# Fitting a nanobody to an addiction module toxin

This site on an addiction module toxin from the Patescibacteria group poses a mixed chemical problem. Nonpolar side chains on its strands, loops and helices lie among charged and polar groups, so a binder must cover greasy surface while leaving those groups access to water or a bonding partner.

Target sequence: MYSIIRTKAFERSYKRLKQSGMKEQVIDSLKNVIDTLASGKTLASNHRDHKLTGYFSEYRECHVRPNLLLVYQIDHGNLILILVDIGSHPYLFG

Starting nanobody: QVQLVETGGGLVQTGGSLRLSCKASGRTDDILFVGWFRQAPGKERDFVAKILVDVGITTYADSVKGRFTISRDNASNMVYLLMNNLKPEDTAVYYCAAKVRMGYGLDRAEVWDYWGQGTQVTVSS

Modelled complex:
Amino acid sequence: MYSIIRTKAFERSYKRLKQSGMKEQVIDSLKNVIDTLASGKTLASNHRDHKLTGYFSEYRECHVRPNLLLVYQIDHGNLILILVDIGSHPYLFG
Amino acid sequence: QVQLVETGGGLVQTGGSLRLSCKASGRTDDILFVGWFRQAPGKERDFVAKILVDVGITTYADSVKGRFTISRDNASNMVYLLMNNLKPEDTAVYYCAAKVRMGYGLDRAEVWDYWGQGTQVTVSS
Repeated sequence: MYSIIRTKAFERSYKRLKQSGMKEQVIDSLKNVIDTLASGKTLASNHRDHKLTGYFSEYRECHVRPNLLLVYQIDHGNLILILVDIGSHPYLFG
Repeated sequence: QVQLVETGGGLVQTGGSLRLSCKASGRTDDILFVGWFRQAPGKERDFVAKILVDVGITTYADSVKGRFTISRDNASNMVYLLMNNLKPEDTAVYYCAAKVRMGYGLDRAEVWDYWGQGTQVTVSS
């Protein structure tokens, strides 16, 4: 099981999403994605998990829902999962 | 609003060391990354290093790997760039930058949100 670290940006963005009425089905999907990643397993193809582009970035993004992205970093050697930010594509990348 | 101020530039001999400092003020809790860029005369601002401030994970340009170290002091809102084994080609104005959201192409200066004024580093032969 990987150690999970959350950035302040992730915590703020998640809080904002919950306050805007995030449905339990979405919360469950996010938990499943995080649990899958924290177990060292690959995500199913419908999550469209991929590396962020540019300069050999260590960061990845995946779709929790079609309009909800999780940006994360994972270090399999040290068993660390970092939750960097969460939100819609315009919110994250504008 | 975030303000950034660089200090620590100067003249140093080849093989020498210098530590740059970047003080952040204002809405510092909004900062996701701090980075260093450098600009030689007639050139564009080139990426040097960045740090994910909450976690301390670092990324370096290939040209400085093993010689430069970026670090953060959370208590003082300071980010440092320790530059060892300096070479004449390291001569440039060094800029501190802040990024408040994730973005594509963080190695490009144009995507960063806030900038300091720059500090000159000159490495003599």

All structures and outcomes here are model predictions, untested by experiment. Residues are numbered sequentially along each chain, rather than by an antibody scheme.

At the start, the binder's CDR1 and CDR2 loops lie against the target's strands and the helix bearing Lys8 and Arg12. CDR3 reaches the target's Leu52 loop and C-terminal helix. Each step edits the working design, meaning the best binder so far.

## 1. Met102Pro and Tyr104Lys

Under Met102Pro and Tyr104Lys, predicted binding is far better. In CDR3, Met102 contacts target Leu52, Tyr59, Val71 and Phe93, whereas proline sits against Val71, Asp85 and Leu92. Lys104 keeps the tyrosine's contacts with target Leu52 and Phe93, trading a hydrogen bond to His89 for a salt bridge to Glu61.

Binder Gly103 also gains a backbone hydrogen bond with target Leu92. Proline may stiffen the loop in a useful shape, but neither edit is tested alone. Both carry forward.

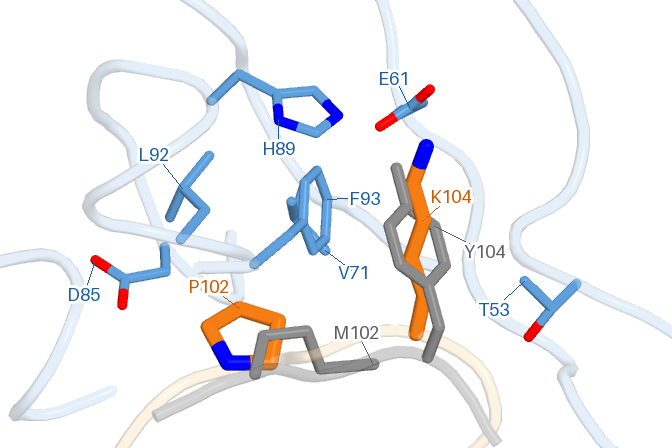
Met102Pro and Tyr104Lys, with old side chains gray, new ones orange, and target residues including Glu61, Val71, Leu92 and Phe93 blue. Here and below, any dashes link polar atoms that lie close in one sampled model; the description keeps to bonds found in a majority of the models.

## 2. Asp30Ser, Leu52Arg and Gly105Leu

The set Asp30Ser, Leu52Arg and Gly105Leu is predicted to fall far short of the working design. The three original residues only graze the target, yet the variant cannot be placed reliably. Arginine may bring too much bulk and charge near target Tyr59 and Ile82, though the other edits could also contribute. None is kept.

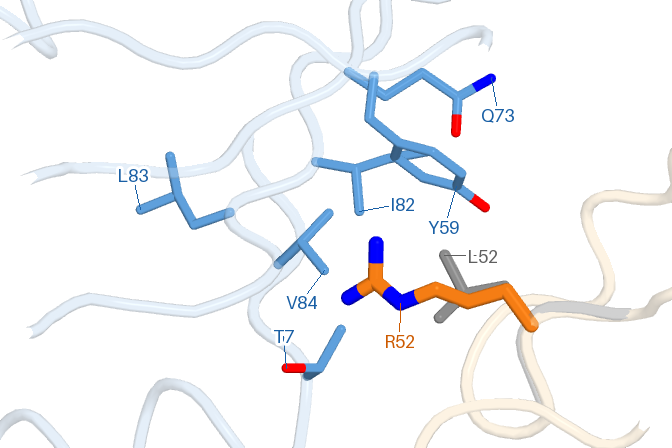
Leu52Arg laid onto the earlier pose, near target Thr7, Tyr59, Gln73 and Ile82.

## 3. Leu52Val

With Leu52Val alone, predicted affinity worsens sharply, so the leucine stays. This CDR2 residue lightly brushes target Thr7, Tyr59, Gln73 and Ile82, and valine yields no dependable binding arrangement. Those faint contacts hardly explain so large a loss, although a shorter side chain may leave a gap.

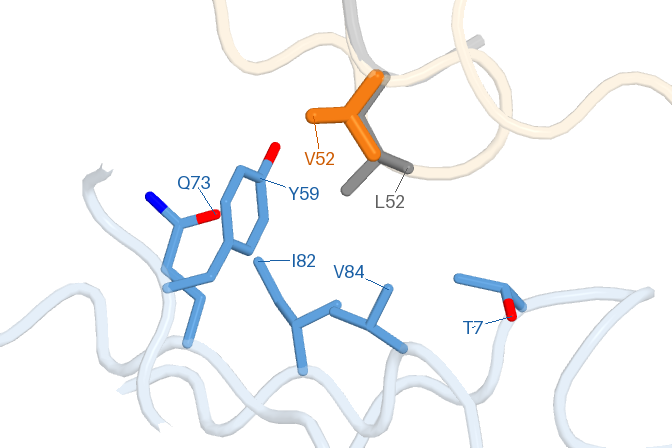
Leu52Val superimposed on the earlier pose, with target Thr7, Tyr59, Gln73 and Ile82.

## 4. Leu32Phe, Phe33Met and Val55Ile

Compared with the working design, Leu32Phe, Phe33Met and Val55Ile give a far worse prediction and are dropped. Binder Leu32 normally rests on target Thr7 and Val84, Phe33 on target Tyr59, and Val55 on target Ile82. The variant's placement is uncertain. Every replacement is nonpolar, which suggests that this surface needs a matching shape as well as hydrophobicity.

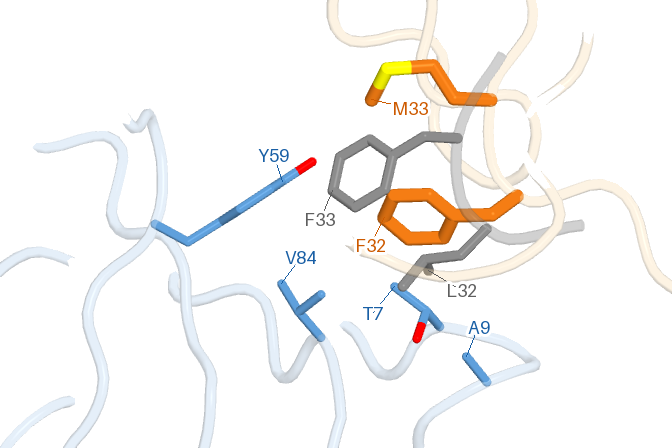
Leu32Phe and Phe33Met beside target Thr7, Ala9, Tyr59 and Val84.

## 5. Gly105Ser

The Gly105Ser binder is expected to grip the target more tightly and becomes the working design. Glycine in this CDR3 position just skims target Thr53, while serine forms a backbone-to-backbone hydrogen bond with target Leu52. Because the bond uses the main chain, serine plausibly helps by restricting the loop's flexibility. Elsewhere, binder Val55 gains contact with target Ile5, and two polar links to target Glu58 disappear.

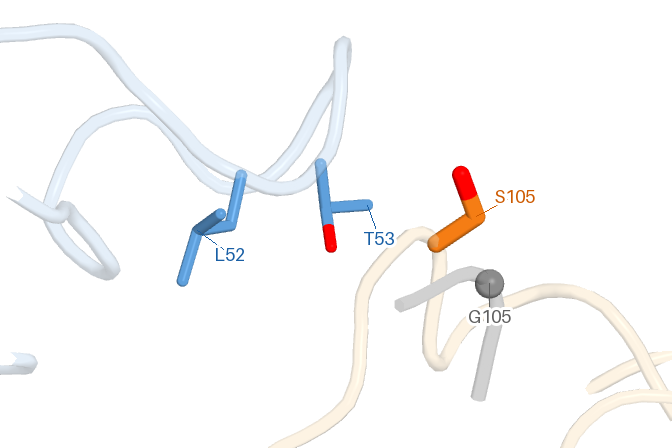
Gly105Ser alongside target Leu52 and Thr53.

## 6. Leu52His and Ile57Ala

Under Leu52His and Ile57Ala, modelled binding is far worse, and both are discarded. In CDR2, binder Leu52 contacts target Thr7, and Ile57 lies against target Asp75 and Ile82. No trustworthy complex emerges after the edits. Histidine's polar ring may suit the leucine's space poorly, but its effect is not isolated.

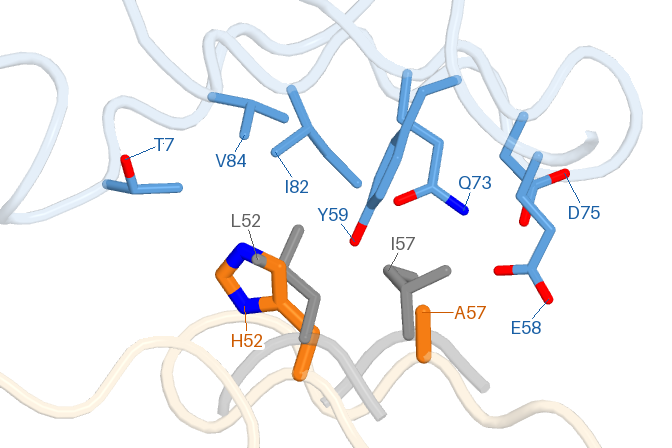
Leu52His and Ile57Ala near target Thr7, Gln73, Asp75 and Ile82.

## 7. Asp54His

Asp54His is predicted to underperform the working design by a wide margin. Asp54 in CDR2 nestles against target Thr7 and Lys8, making both a hydrogen bond to the Lys8 backbone and a salt bridge to its side chain. The histidine variant has no well-defined position. A larger, mostly neutral ring probably cannot replace a compact carboxylate at the start of a helix, so aspartate stays.

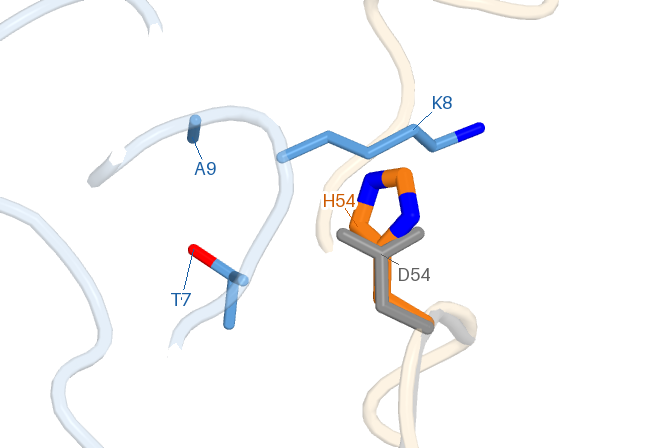
Asp54His laid onto the earlier pose, beside target Thr7, Lys8 and Ala9.

## 8. Leu52Val, Ile57Asn and Pro102Ile

With Leu52Val, Ile57Asn and Pro102Ile, computed affinity drops steeply, and the set is rejected. The edits alter residues facing target Thr7, Ile82 and the Val71, Asp85 and Leu92 patch, and the new contacts cannot be assigned with confidence. Leu52Val is damaging by itself, so this step says little about the other two.

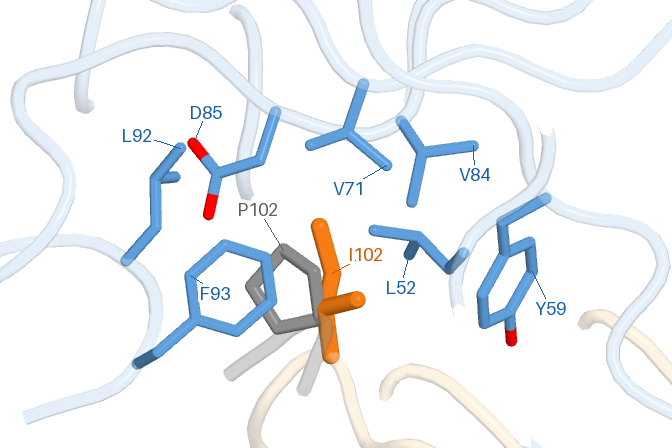
Pro102Ile among target Tyr59, Val71, Asp85 and Leu92.

## 9. Asp29Asn

Against the working design, Asp29Asn is predicted to be about equivalent and is not adopted. This CDR1 residue loses its salt bridge to target Lys8 but keeps its backbone hydrogen bond to target Arg12. The bridge appears to add little, as is common when water competes for both charges.

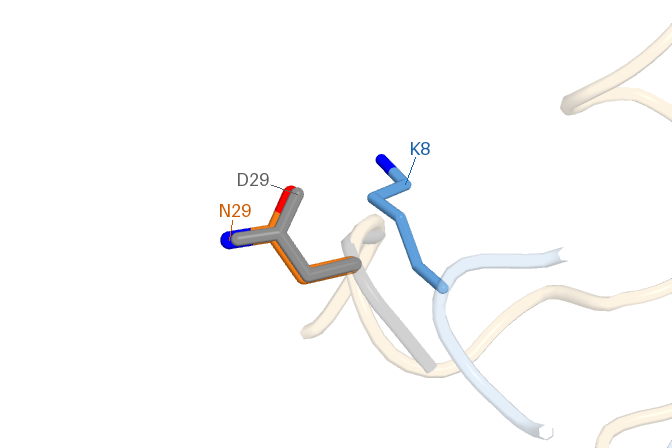
Asp29Asn next to target Lys8.

## 10. Asp30Ala and Ile57Val

The binder carrying Asp30Ala and Ile57Val is expected to hold the target about as tightly. Either residue at position 30 only grazes target Arg12. Val57 keeps contact with target Ile82 while losing Asp75, and binder Leu52 now meets Ile82 too. Both edited positions seem tolerant, and the working design is unchanged.

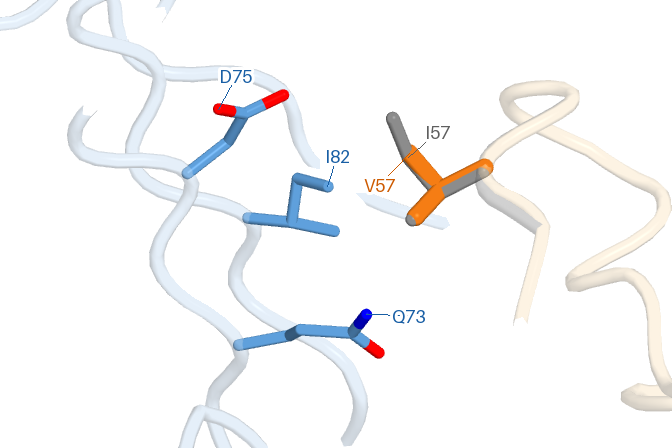
Ile57Val near target Gln73, Asp75 and Ile82.

## 11. Asp29Tyr, Phe33Val and Leu52Met

Under Asp29Tyr, Phe33Val and Leu52Met, predicted binding is much weaker, so none carries forward. Tyr29 lies along target Lys8 and Arg12, and Met52 shifts from target Thr7 to Tyr59 and Val84. Val33, however, scarcely reaches target Tyr59, which also loses its hydrogen bonds to the backbone of binder Pro102 and Gly103. Disruption around that tyrosine may outweigh the added contacts.

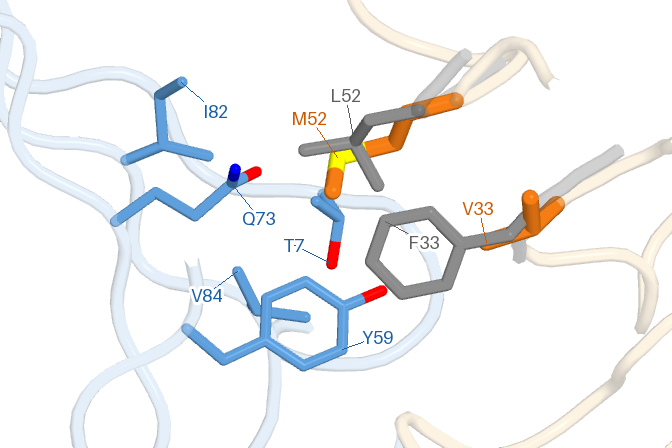
Leu52Met and Phe33Val with target Thr7, Tyr59 and Val84.

## 12. Asp29Glu and Leu32Gly

The pair Asp29Glu and Leu32Gly is predicted to trail the working design badly and is set aside. No reliable bound structure is found. Glutamate preserves the charge at position 29, whereas glycine removes the side chain covering target Thr7 and Val84. That makes Leu32Gly the likelier cause, though it is not tested separately.

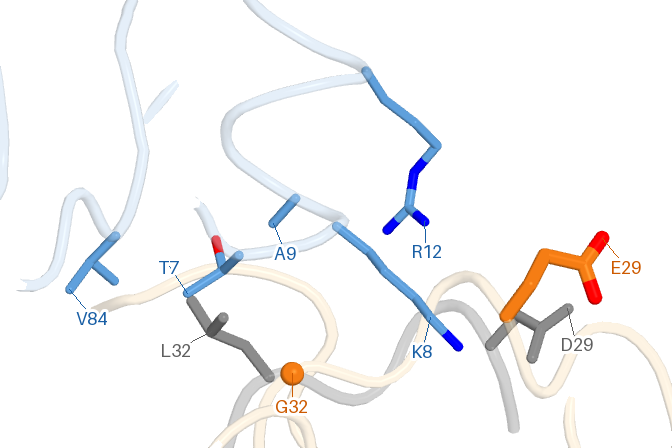
Asp29Glu and Leu32Gly near target Thr7, Lys8, Arg12 and Val84.

## 13. Asp30Glu, Leu52Ile and Ile57Ala

With Asp30Glu, Leu52Ile and Ile57Ala, predicted affinity improves, and all three enter the working design. Binder residue 52 moves from target Thr7 to Gln73 and Ile82, while Ala57 largely withdraws and Glu30 makes no lasting contact. Binder Lys50 and Thr59 gain hydrogen bonds to target Gln73 and Glu58, respectively, although the salt bridges to target Lys8 vanish.

Isoleucine has leucine's volume with different branching, and may use room freed at position 57. Ile57Ala also appears in step 6, so histidine now looks the likelier problem there.

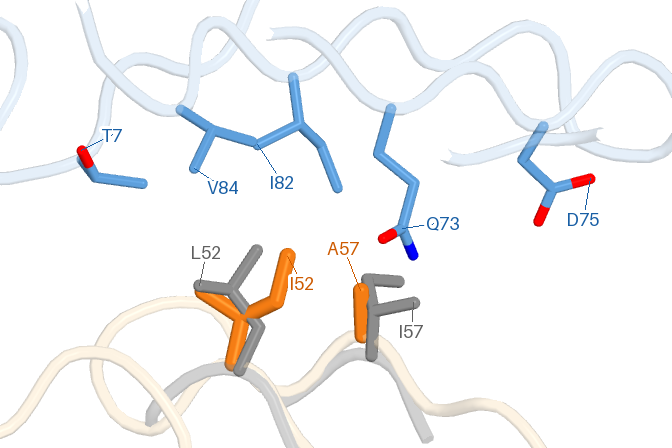
Leu52Ile and Ile57Ala beside target Thr7, Gln73, Asp75 and Ile82.

## 14. Ile52Leu, Lys104Tyr and Ser105Gly

Relative to the working design, Ile52Leu, Lys104Tyr and Ser105Gly are computed to be far worse and are not kept. Each restores a starting residue. Leucine only brushes target Gln73 and Ile82, and glycine loses the backbone hydrogen bonds to target Leu52 and Thr53. Tyr104 rests on target Thr53, giving up lysine's contacts with Leu52, His89 and Phe93. Tyrosine makes those very contacts in the starting binder, so its fit seems to depend on the surrounding loop.

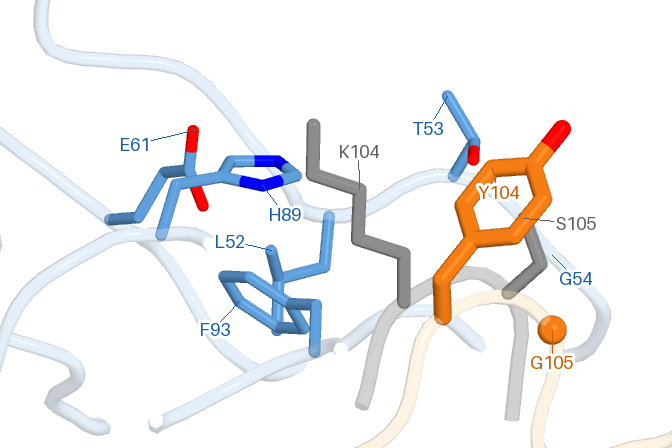
Lys104Tyr and Ser105Gly with target Leu52, Thr53, His89 and Phe93.

## 15. Phe33Tyr and Asp107Ser

The form with Phe33Tyr and Asp107Ser is expected to grip far less tightly and is dropped. Beforehand, binder Phe33 meets target Tyr59, and Asp107 in CDR3 lies against target Thr53 and Tyr55. Afterwards, the binding geometry is unresolved. The added hydroxyl may crowd the interface, or serine may cover the target loop less well.

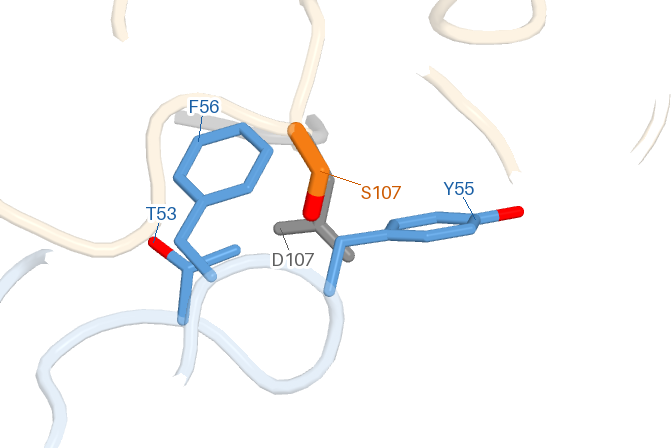
Asp107Ser superimposed on the earlier pose, near target Thr53, Tyr55 and Phe56.

## 16. Pro102Val and Lys104Gln

Under Pro102Val and Lys104Gln, modelled binding is far poorer, and neither is retained. Val102 touches target Val71 and Phe93 but loses Asp85, Leu92 and the backbone hydrogen bond to Tyr59. Gln104 keeps target Phe93 while losing Leu52 and His89. Binder Ile52 also loses its hold on target Gln73 and Ile82, suggesting that changes in CDR3 spread to CDR2.

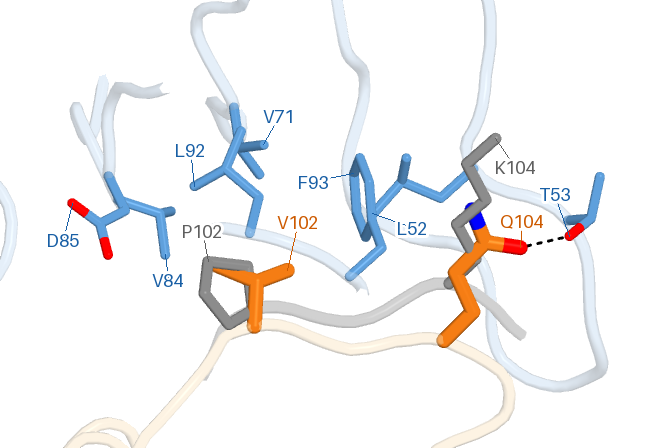
Pro102Val and Lys104Gln among target Leu52, Val71, Asp85, Leu92 and Phe93.

## What this target wants

The best design overall comes from step 13 and is predicted to bind far better than the start. It carries Asp30Glu, Leu52Ile, Ile57Ala, Met102Pro, Tyr104Lys and Gly105Ser.

Final nanobody: QVQLVETGGGLVQTGGSLRLSCKASGRTDEILFVGWFRQAPGKERDFVAKIIVDVGATTYADSVKGRFTISRDNASNMVYLLMNNLKPEDTAVYYCAAKVRPGKSLDRAEVWDYWGQGTQVTVSS

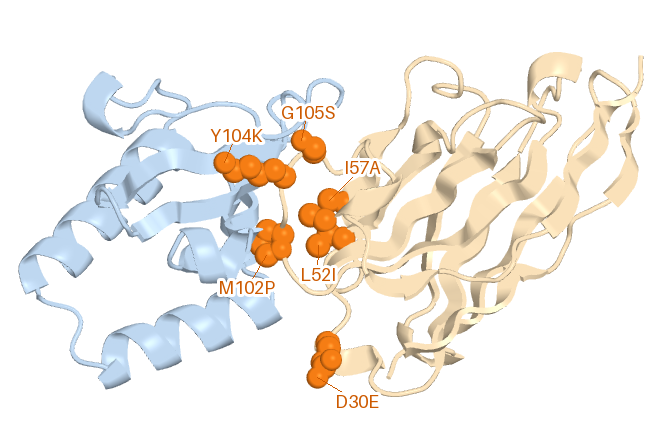
The whole final complex, with the target pale blue, the binder pale orange, and side chains that differ from the start as orange spheres.

The predictions favor a CDR3 whose backbone hydrogen-bonds to target Leu52, Thr53, Tyr59 and Leu92. The preferred loop has a compact proline at 102, a long lysine at 104 reaching target Leu52, His89 and Phe93, and serine at 105, with Asp107 retained against target Tyr55.

In CDR1 and CDR2, they favor closely fitted nonpolar side chains: Leu32 on target Thr7 and Val84, Phe33 on target Tyr59, and Ile52 and Val55 on target Ile82. Binder position 54 appears to need a small carboxylate facing the backbone of target Lys8. Binder positions 29, 30 and 57 are more forgiving, and salt bridges to Lys8 seem dispensable.

The clearest edits to avoid are Leu52Val and Asp54His. Evidence from combined edits also argues against charged or aromatic residues at binder position 52, reshaping positions 32 and 33, and replacing the Pro102 and Lys104 pair.